# Reshaping a nanobody against a GNAT acetyltransferase

The surface this nanobody covers is a patch of largely hydrophobic strands, bordered by polar loops and helices. It belongs to a GNAT family acetyltransferase from an unclassified Geomicrobium.

Target: MVLLSLADPDQGKIQTYGASGYVYVLERGGAIVGVYVLMAQADNQVEVMNVAVDERFQGQGLGTQLVKHAIAEARRMKFAQIMIKTGSTGVAQLYVYQKCGFRMAHIVHDHFINEYEQPIFENGIQLRDQVVLVQSL

Starting nanobody: QVQLVESGGGLVQAGGSLRLSCTASGRTAGINAMAWFRQAPGKEREFLATVYLGNGRTYYMDSVKGRFTISRDKGKNTVYLQMDSLKPEDTAVYYCTALDSILSGTLYWGQGTQVTVSS

Co-folded model of the target and the binder:
């Protein structure tokens, strides 16, 4: 059984789906309020993708709790390394991930230019580069 | 803010097909994935399928793989769920979601559309 609770006493249940791509949802009172995806990679690595929290539940630290849960889950599953990717203009995400023990490993220049048809702007800055962060488990 | 509107639900006989659609509007620039969930009476909401905007990949639950197809209009914020070979156990409210994991870290939900499969 792979259902894990968040440490917060208001926590919901986490459900997982799939074999090599695991969708994790945080439920509170029958509603899904958060999500992340673990995606297995080569060399016993796993990537955390799609960390998101319901708009009505923003500002309560749930994003951080989801990232921490993902780290613990990846360790339980015996992966050697966990990775997360975010835009270089994502100051809040960079702060949270480093606070959770991730370290910047490299930059994929022009990732958002090459992968998306329209320019993306964050706080008046065009988002161009993707930062890859890693943590040994 | 992002608003999601689903359509295409209804009553269908077992073995039949339905096509659901969902359109995202508002501040959609950070959306990198759209997905479908469903919730049957008395059961927990469950993930069905997702499509990613960056790499175009799709992922499905094993229980619907081969019967359901998620797709997207290129250049639009509209996704579809084609549901074929429907069974009475597919009866549920179907919810569209959008994930903005690029900018805001926000999960958005539609209001849901009812699908009823009669035997």
């Amino acid at each position: 059984m792979v259902l894990l609770s968040l440490a917060d006493p208001d926590q919901g249940k986490i459900q997982t789906y799939g074999a090599s791509g695991y969708v994790y949802v945080l439920e509170r009172g029958g509603a899904i309020v958060g999500v992340y995806v673990l995606m297995a990679q080569a060399d016993n690595q796993v990537e955390v993708m799609n960390v998101a929290v319901d708009e009505r539940f923003q500002g309560q630290g749930l994003g951080t709790q989801l990232v921490k849960h993902a780290i613990a889950e990846a360790r339980r599953m015996k992966f050697a390394q966990i990775m997360i990717k975010t835009g270089s203009t994502g100051v809040a995400q960079l702060y949270v991930y480093q606070k959770c023990g991730f370290r910047m490993a490299h930059i994929v220049h022009d990732h958002f230019i090459n992968e998306y048809e329209q320019p993306i702007f964050e706080n008046g800055i065009q988002l161009r580069d993707q930062v890859v962060l890693v943590q040994s488990l | 803010q992002v608003q999601l509107v689903e359509s295409g639900g209804g009553l269908v006989q077992a073995g039949g097909s339905l096509r659901l659609s969902c359109t995202a509007s508002g501040r959609t620039a950070g959306i990198n994935a759209m997905a479908w969930f469903r919730q049957a009476p008395g059961k927990e909401r469950e993930f069905l399928a997702t499509v990613y905007l960056g790499n175009g990949r799709t992922y499905y639950m094993d229980s619907v793989k081969g019967r359901f197809t998620i797709s997207r209009d290129k250049g639009k914020n509209t996704v579809y769920l084609q549901m074929d070979s429907l069974k009475p156990e597919d009866t549920a409210v179907y919810y569209c979601t959008a994930l903005d994991s690029i900018l805001s870290g926000t999960l958005y939900w539609g209001q849901g559309t009812q699908v009823t499969v009669s035997s």

Numbering runs sequentially along each chain, not by an antibody scheme. Every structure and binding outcome here is computed, and none has been measured. Each variant is compared with the reference, the best design so far.

## 1. What does isoleucine in place of Leu107 do?

Result: The model finds binding about as likely. In the nanobody's CDR3 loop, Leu107 packs against the target's Val35 and Ala52 and forms backbone hydrogen bonds with Val53 and Glu55. Isoleucine loses the Glu55 bond and leans on Val53 and Asp54 instead, apparently an even trade. Leucine stays.

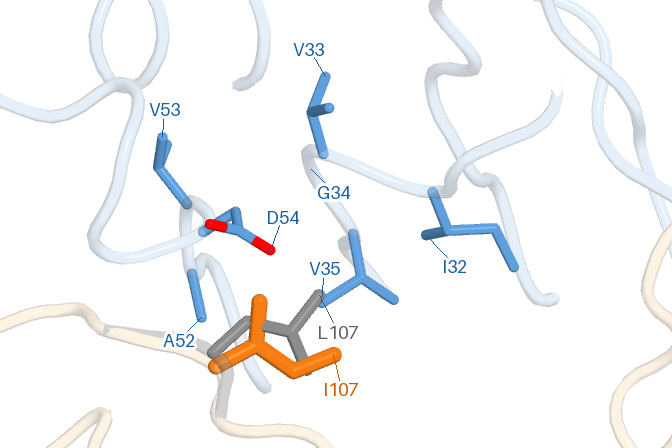
Isoleucine (orange) in place of Leu107 (gray), near target residues (blue) including Val35, Ala52 and Val53. In every panel, a dashed line is a polar contact in that particular model; the text follows the consensus of the predictions, so the two can differ.

## 2. What about leucine in place of Ser101?

Result: Predicted binding hardly moves. Either CDR3 side chain rests on the target's Asn50, a polar partner that probably offers extra hydrocarbon little. Serine stays.

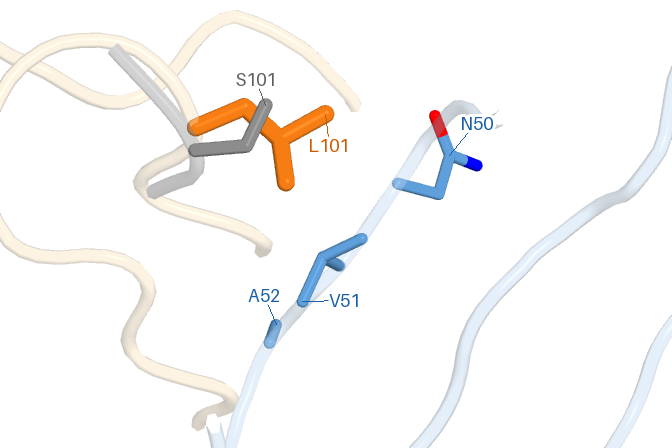
Leucine in place of Ser101, beside the target's Asn50.

## 3. What happens with valine in place of Tyr52?

Result: This variant is less likely to bind, by the model. Tyr52, in CDR2, packs against the target's Met49 and Asn50 and hydrogen-bonds to Asn50. Valine makes no lasting contact, presumably because it is too short.

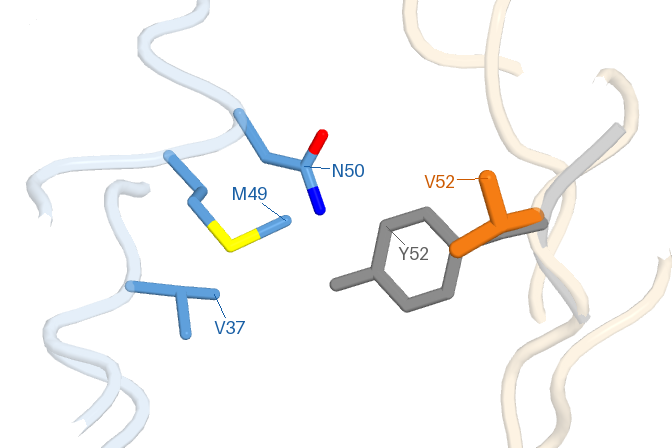
Valine in place of Tyr52, near the target's Met49 and Asn50.

## 4. How does asparagine in place of Gly105 fare?

Result: Binding becomes more likely in the model. Glycine's backbone already bonds to the target's Val53 and Gln58. Asparagine preserves this and adds hydrogen bonds to the target's Val51 backbone and Gln93. Its small amide, both donor and acceptor, seems well suited to these polar groups. This variant becomes the reference.

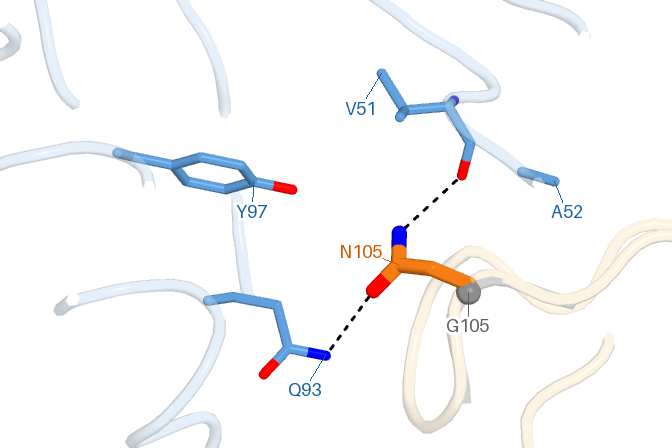
Asparagine in place of Gly105, with the target's Val51 and Gln93.

## 5. What about valine in place of Ile31, aspartate in place of Leu53 and arginine in place of Tyr59?

Result: Together they make predicted binding less likely. Position 31 in CDR1 still has no steady contact. In CDR2, Asp53 newly meets the target's Tyr116, while Arg59 inherits tyrosine's packing on the target's Tyr17 and Met39. New charges against these uncharged side chains may be costly, but no swap is isolated.

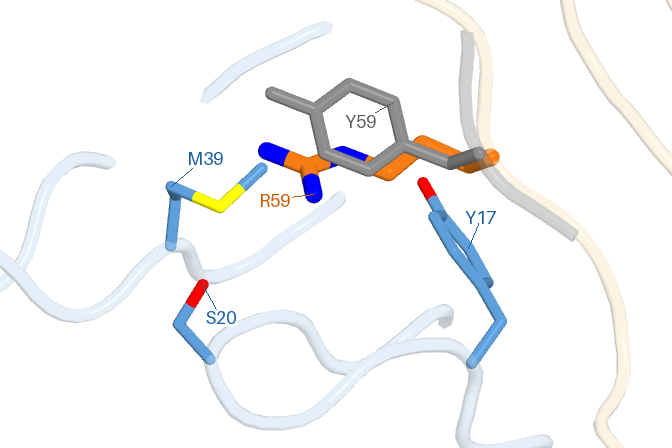
Arginine in place of Tyr59, near the target's Tyr17 and Met39.

## 6. What about valine in place of Tyr52, phenylalanine in place of Asn55 and isoleucine in place of Leu103?

Result: The model rates binding less likely. Ile103 retains leucine's contacts with the target's Gln93, Ile120 and Glu122, while Phe55 gives up a faint touch on its Glu115. Val52 again loses tyrosine's contacts and, having hurt alone, is the natural suspect.

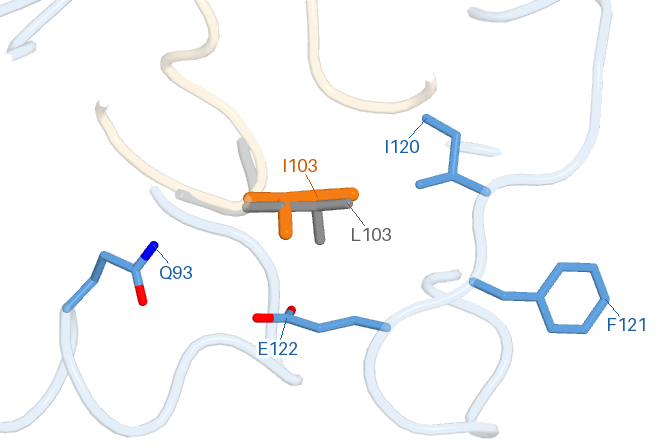
Isoleucine in place of Leu103, beside the target's Ile120 and Glu122.

## 7. What does methionine in place of Leu107 do?

Result: Binding is about as likely as before, by the model. Flexible methionine keeps the backbone bonds and spreads beyond the target's Ala52 to Ile32 through Val35 and Asp54. Broader contact brings no clear gain, so the reference stands.

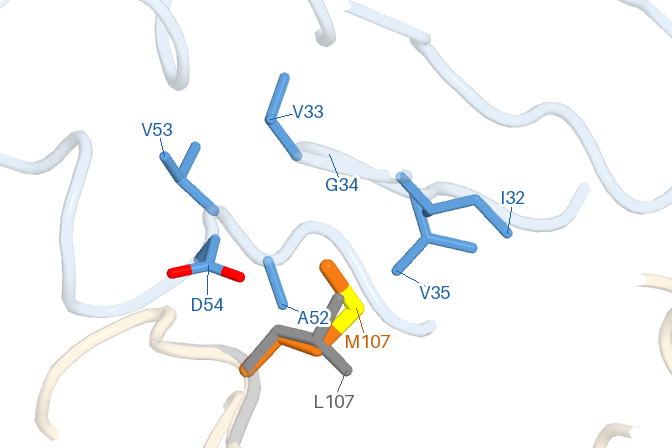
Methionine in place of Leu107, along the target's Ile32 to Val35.

## 8. How does proline in place of Ser101 fare?

Result: The predicted chance of binding falls. Proline still touches the target's Asn50, so local contacts do not explain the drop. Its ring restricts the backbone and removes an amide hydrogen, which may unsettle CDR3.

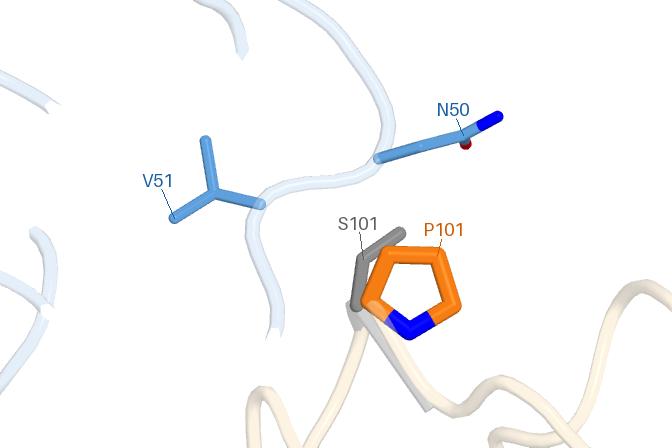
Proline in place of Ser101, next to the target's Asn50 and Val51.

## 9. What about phenylalanine in place of Tyr59?

Result: The model sees little difference. The ring stays on the target's Met39 but leaves Tyr17, which the nanobody's Met61 now touches. The hydroxyl appears dispensable, though the reference keeps it.

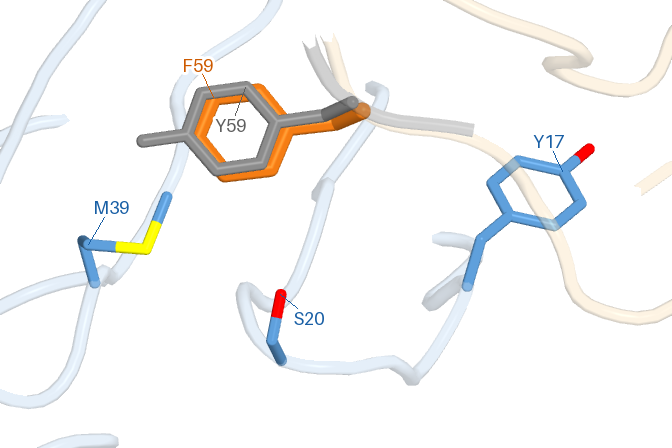
Phenylalanine in place of Tyr59, near the target's Tyr17 and Met39.

## 10. What happens with isoleucine in place of Tyr52?

Result: By the model, the nanobody is less likely to bind. Isoleucine only grazes the target's Asn50, losing the hydrogen bond and the packing on Met49. Like valine, it seems to lack tyrosine's reach and polar tip.

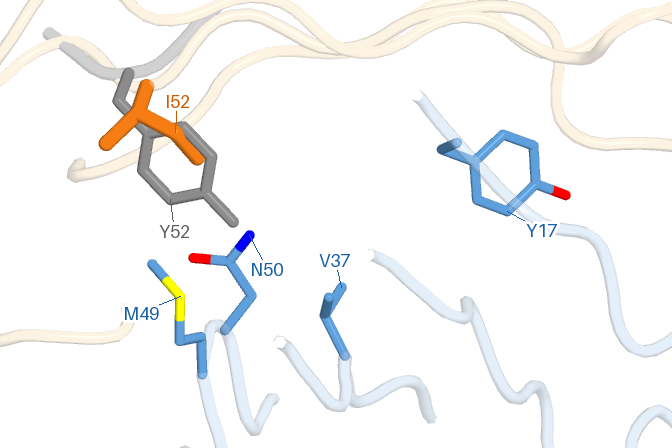
Isoleucine in place of Tyr52, facing the target's Met49 and Asn50.

## 11. What about phenylalanine in place of Tyr52, glutamine in place of Thr106 and serine in place of Leu107?

Result: Predicted binding becomes far less likely. No reliable pose emerges, so the new contacts are unknown. The swaps remove Tyr52's hydroxyl, alter a residue that hydrogen-bonds to the target's Gln58, and take away leucine's hydrophobic bulk. Any of these could contribute.

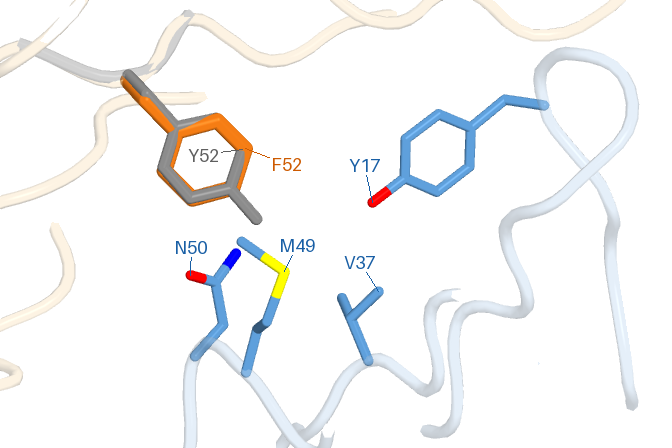
Phenylalanine in place of Tyr52, overlaid on the earlier design's pose near the target's Met49 and Asn50.

## 12. What does valine in place of Ser101 do?

Result: The modelled outlook is essentially unchanged. Valine sits on the target's Asn50 as serine does. The nanobody's Tyr52 gains a hydrogen bond to the target's Tyr17, without evident benefit, and serine stays.

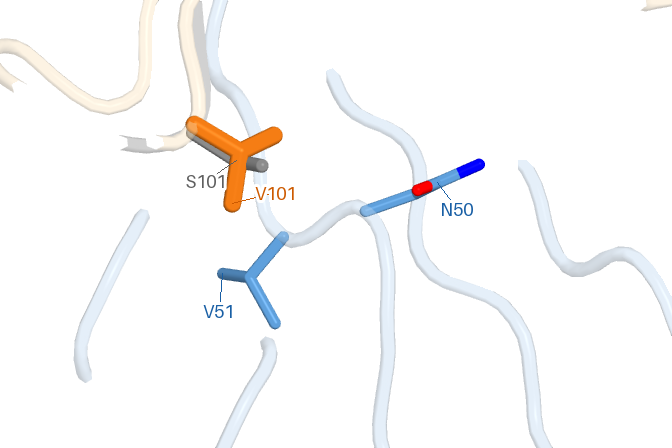
Valine in place of Ser101, by the target's Asn50 and Val51.

## 13. How does tyrosine in place of Leu107 fare?

Result: It leaves the nanobody less likely to bind, by the model. The backbone bonds survive and the ring touches the target's Val35 and Ala52, so the contacts offer no explanation. A rigid ring may fit less comfortably than leucine, isoleucine or methionine.

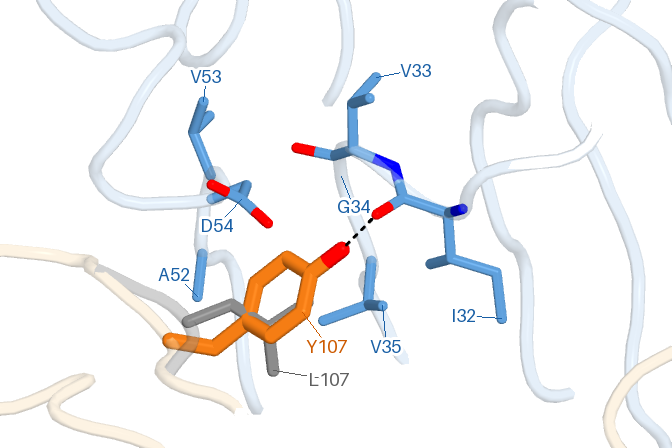
Tyrosine in place of Leu107, near the target's Val35 and Ala52.

## 14. What about tryptophan in place of Asn105, serine in place of Thr106 and glycine in place of Leu107?

Result: The model makes binding far less likely. Tryptophan packs against the target's Gly63, Gln93, Val96 and Tyr97 and bonds to Tyr97, but forfeits asparagine's bonds to Val51 and Gln93. Ser106 loses packing on the target's Glu55, and Gly107 retains only backbone bonds. The losses plausibly outweigh the new packing, though their shares cannot be separated.

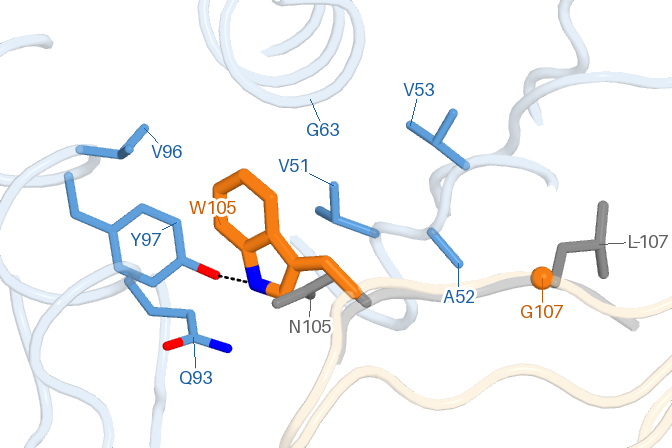
Tryptophan in place of Asn105 and glycine in place of Leu107, with the target's Ala52, Gln93 and Tyr97.

## 15. What about aspartate in place of Asn55, tryptophan in place of Tyr59 and isoleucine in place of Ser101?

Result: This combination is less likely to bind in the model. Trp59 keeps the target's Met39 but trades Tyr17 for Gly21 and Val23, while Ile101 stays on its Asn50. Asp55 brushes the target's Glu115, where like charges might repel. The cause remains uncertain.

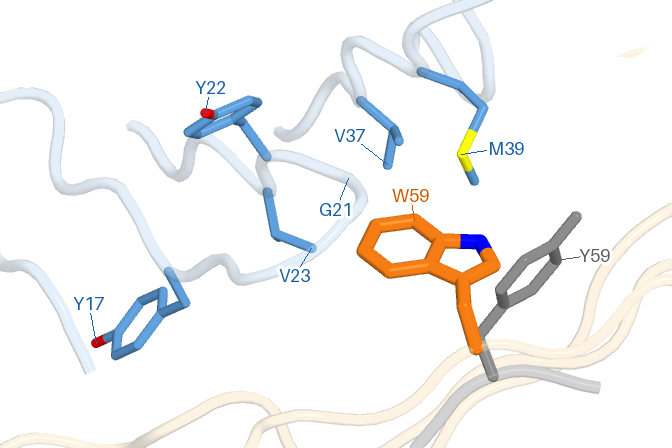
Tryptophan in place of Tyr59, near the target's Gly21, Val23 and Met39.

## 16. What about threonine in place of Ser101, threonine in place of Ser104 and methionine in place of Leu107?

Result: Binding is more likely, by the model. Thr101 stays on the target's Asn50, Thr104 grazes its Gln93 as well as Gln58, and Met107 again spreads along the strands. The nanobody's Asn32 gains a hydrogen bond to the target's Tyr116, while Asn105 loses its bond to Gln58. Methionine alone changed little, so the branched threonines may help by steadying CDR3, but neither is tested singly. All three swaps are kept.

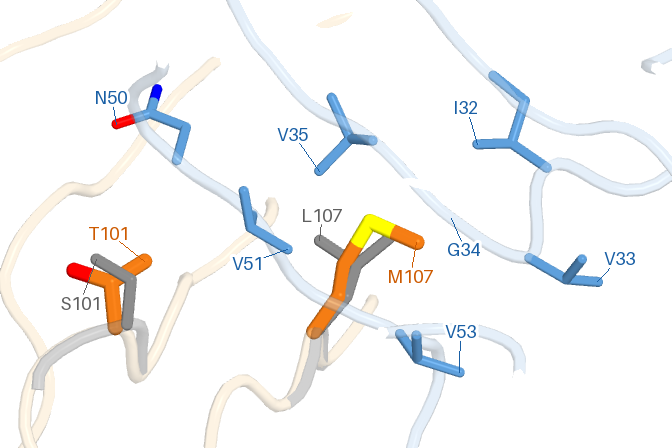
Methionine in place of Leu107 and threonine in place of Ser101, with the target's Ile32 to Val35 and Asn50.

## What this target wants

The best design carries Thr101, Thr104, Asn105 and Met107. By the model, it is far more likely to bind than the starting nanobody, and its predicted interface is confident.

Final nanobody: QVQLVESGGGLVQAGGSLRLSCTASGRTAGINAMAWFRQAPGKEREFLATVYLGNGRTYYMDSVKGRFTISRDKGKNTVYLQMDSLKPEDTAVYYCTALDTILTNTMYWGQGTQVTVSS

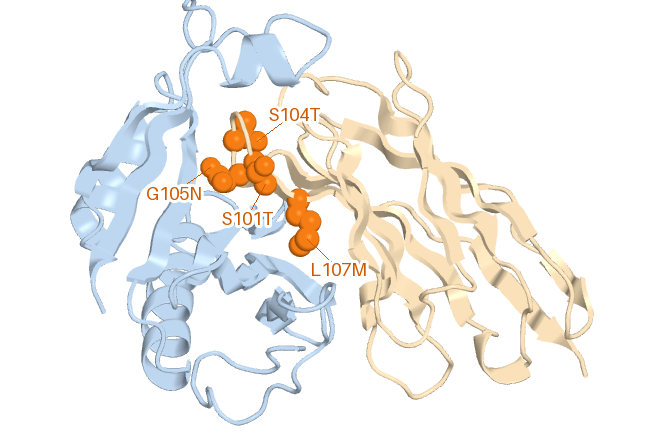
The final complex, with the target pale blue, the nanobody pale orange and the changed side chains as orange spheres.

The predictions favor a CDR3 that pairs its backbone with the target's Val53 and Glu55, with asparagine at nanobody position 105 reaching the target's Val51 and Gln93. They favor a nonaromatic hydrophobic residue at 107, tyrosine at 52 against the target's Met49 and Asn50, and tyrosine or phenylalanine at 59 against its Met39. Position 101 accepts serine, leucine or valine, with threonine in the best combination.

Other hydrophobic contacts persist from the start: the nanobody's Ile102 and Leu103 meet the target's Ile120, and framework residues Phe37 and Trp109 cover its Ile32.

The predictions argue against valine or isoleucine at 52, proline at 101 and tyrosine at 107. Very small residues at 107 also look risky, although they appear only alongside other swaps.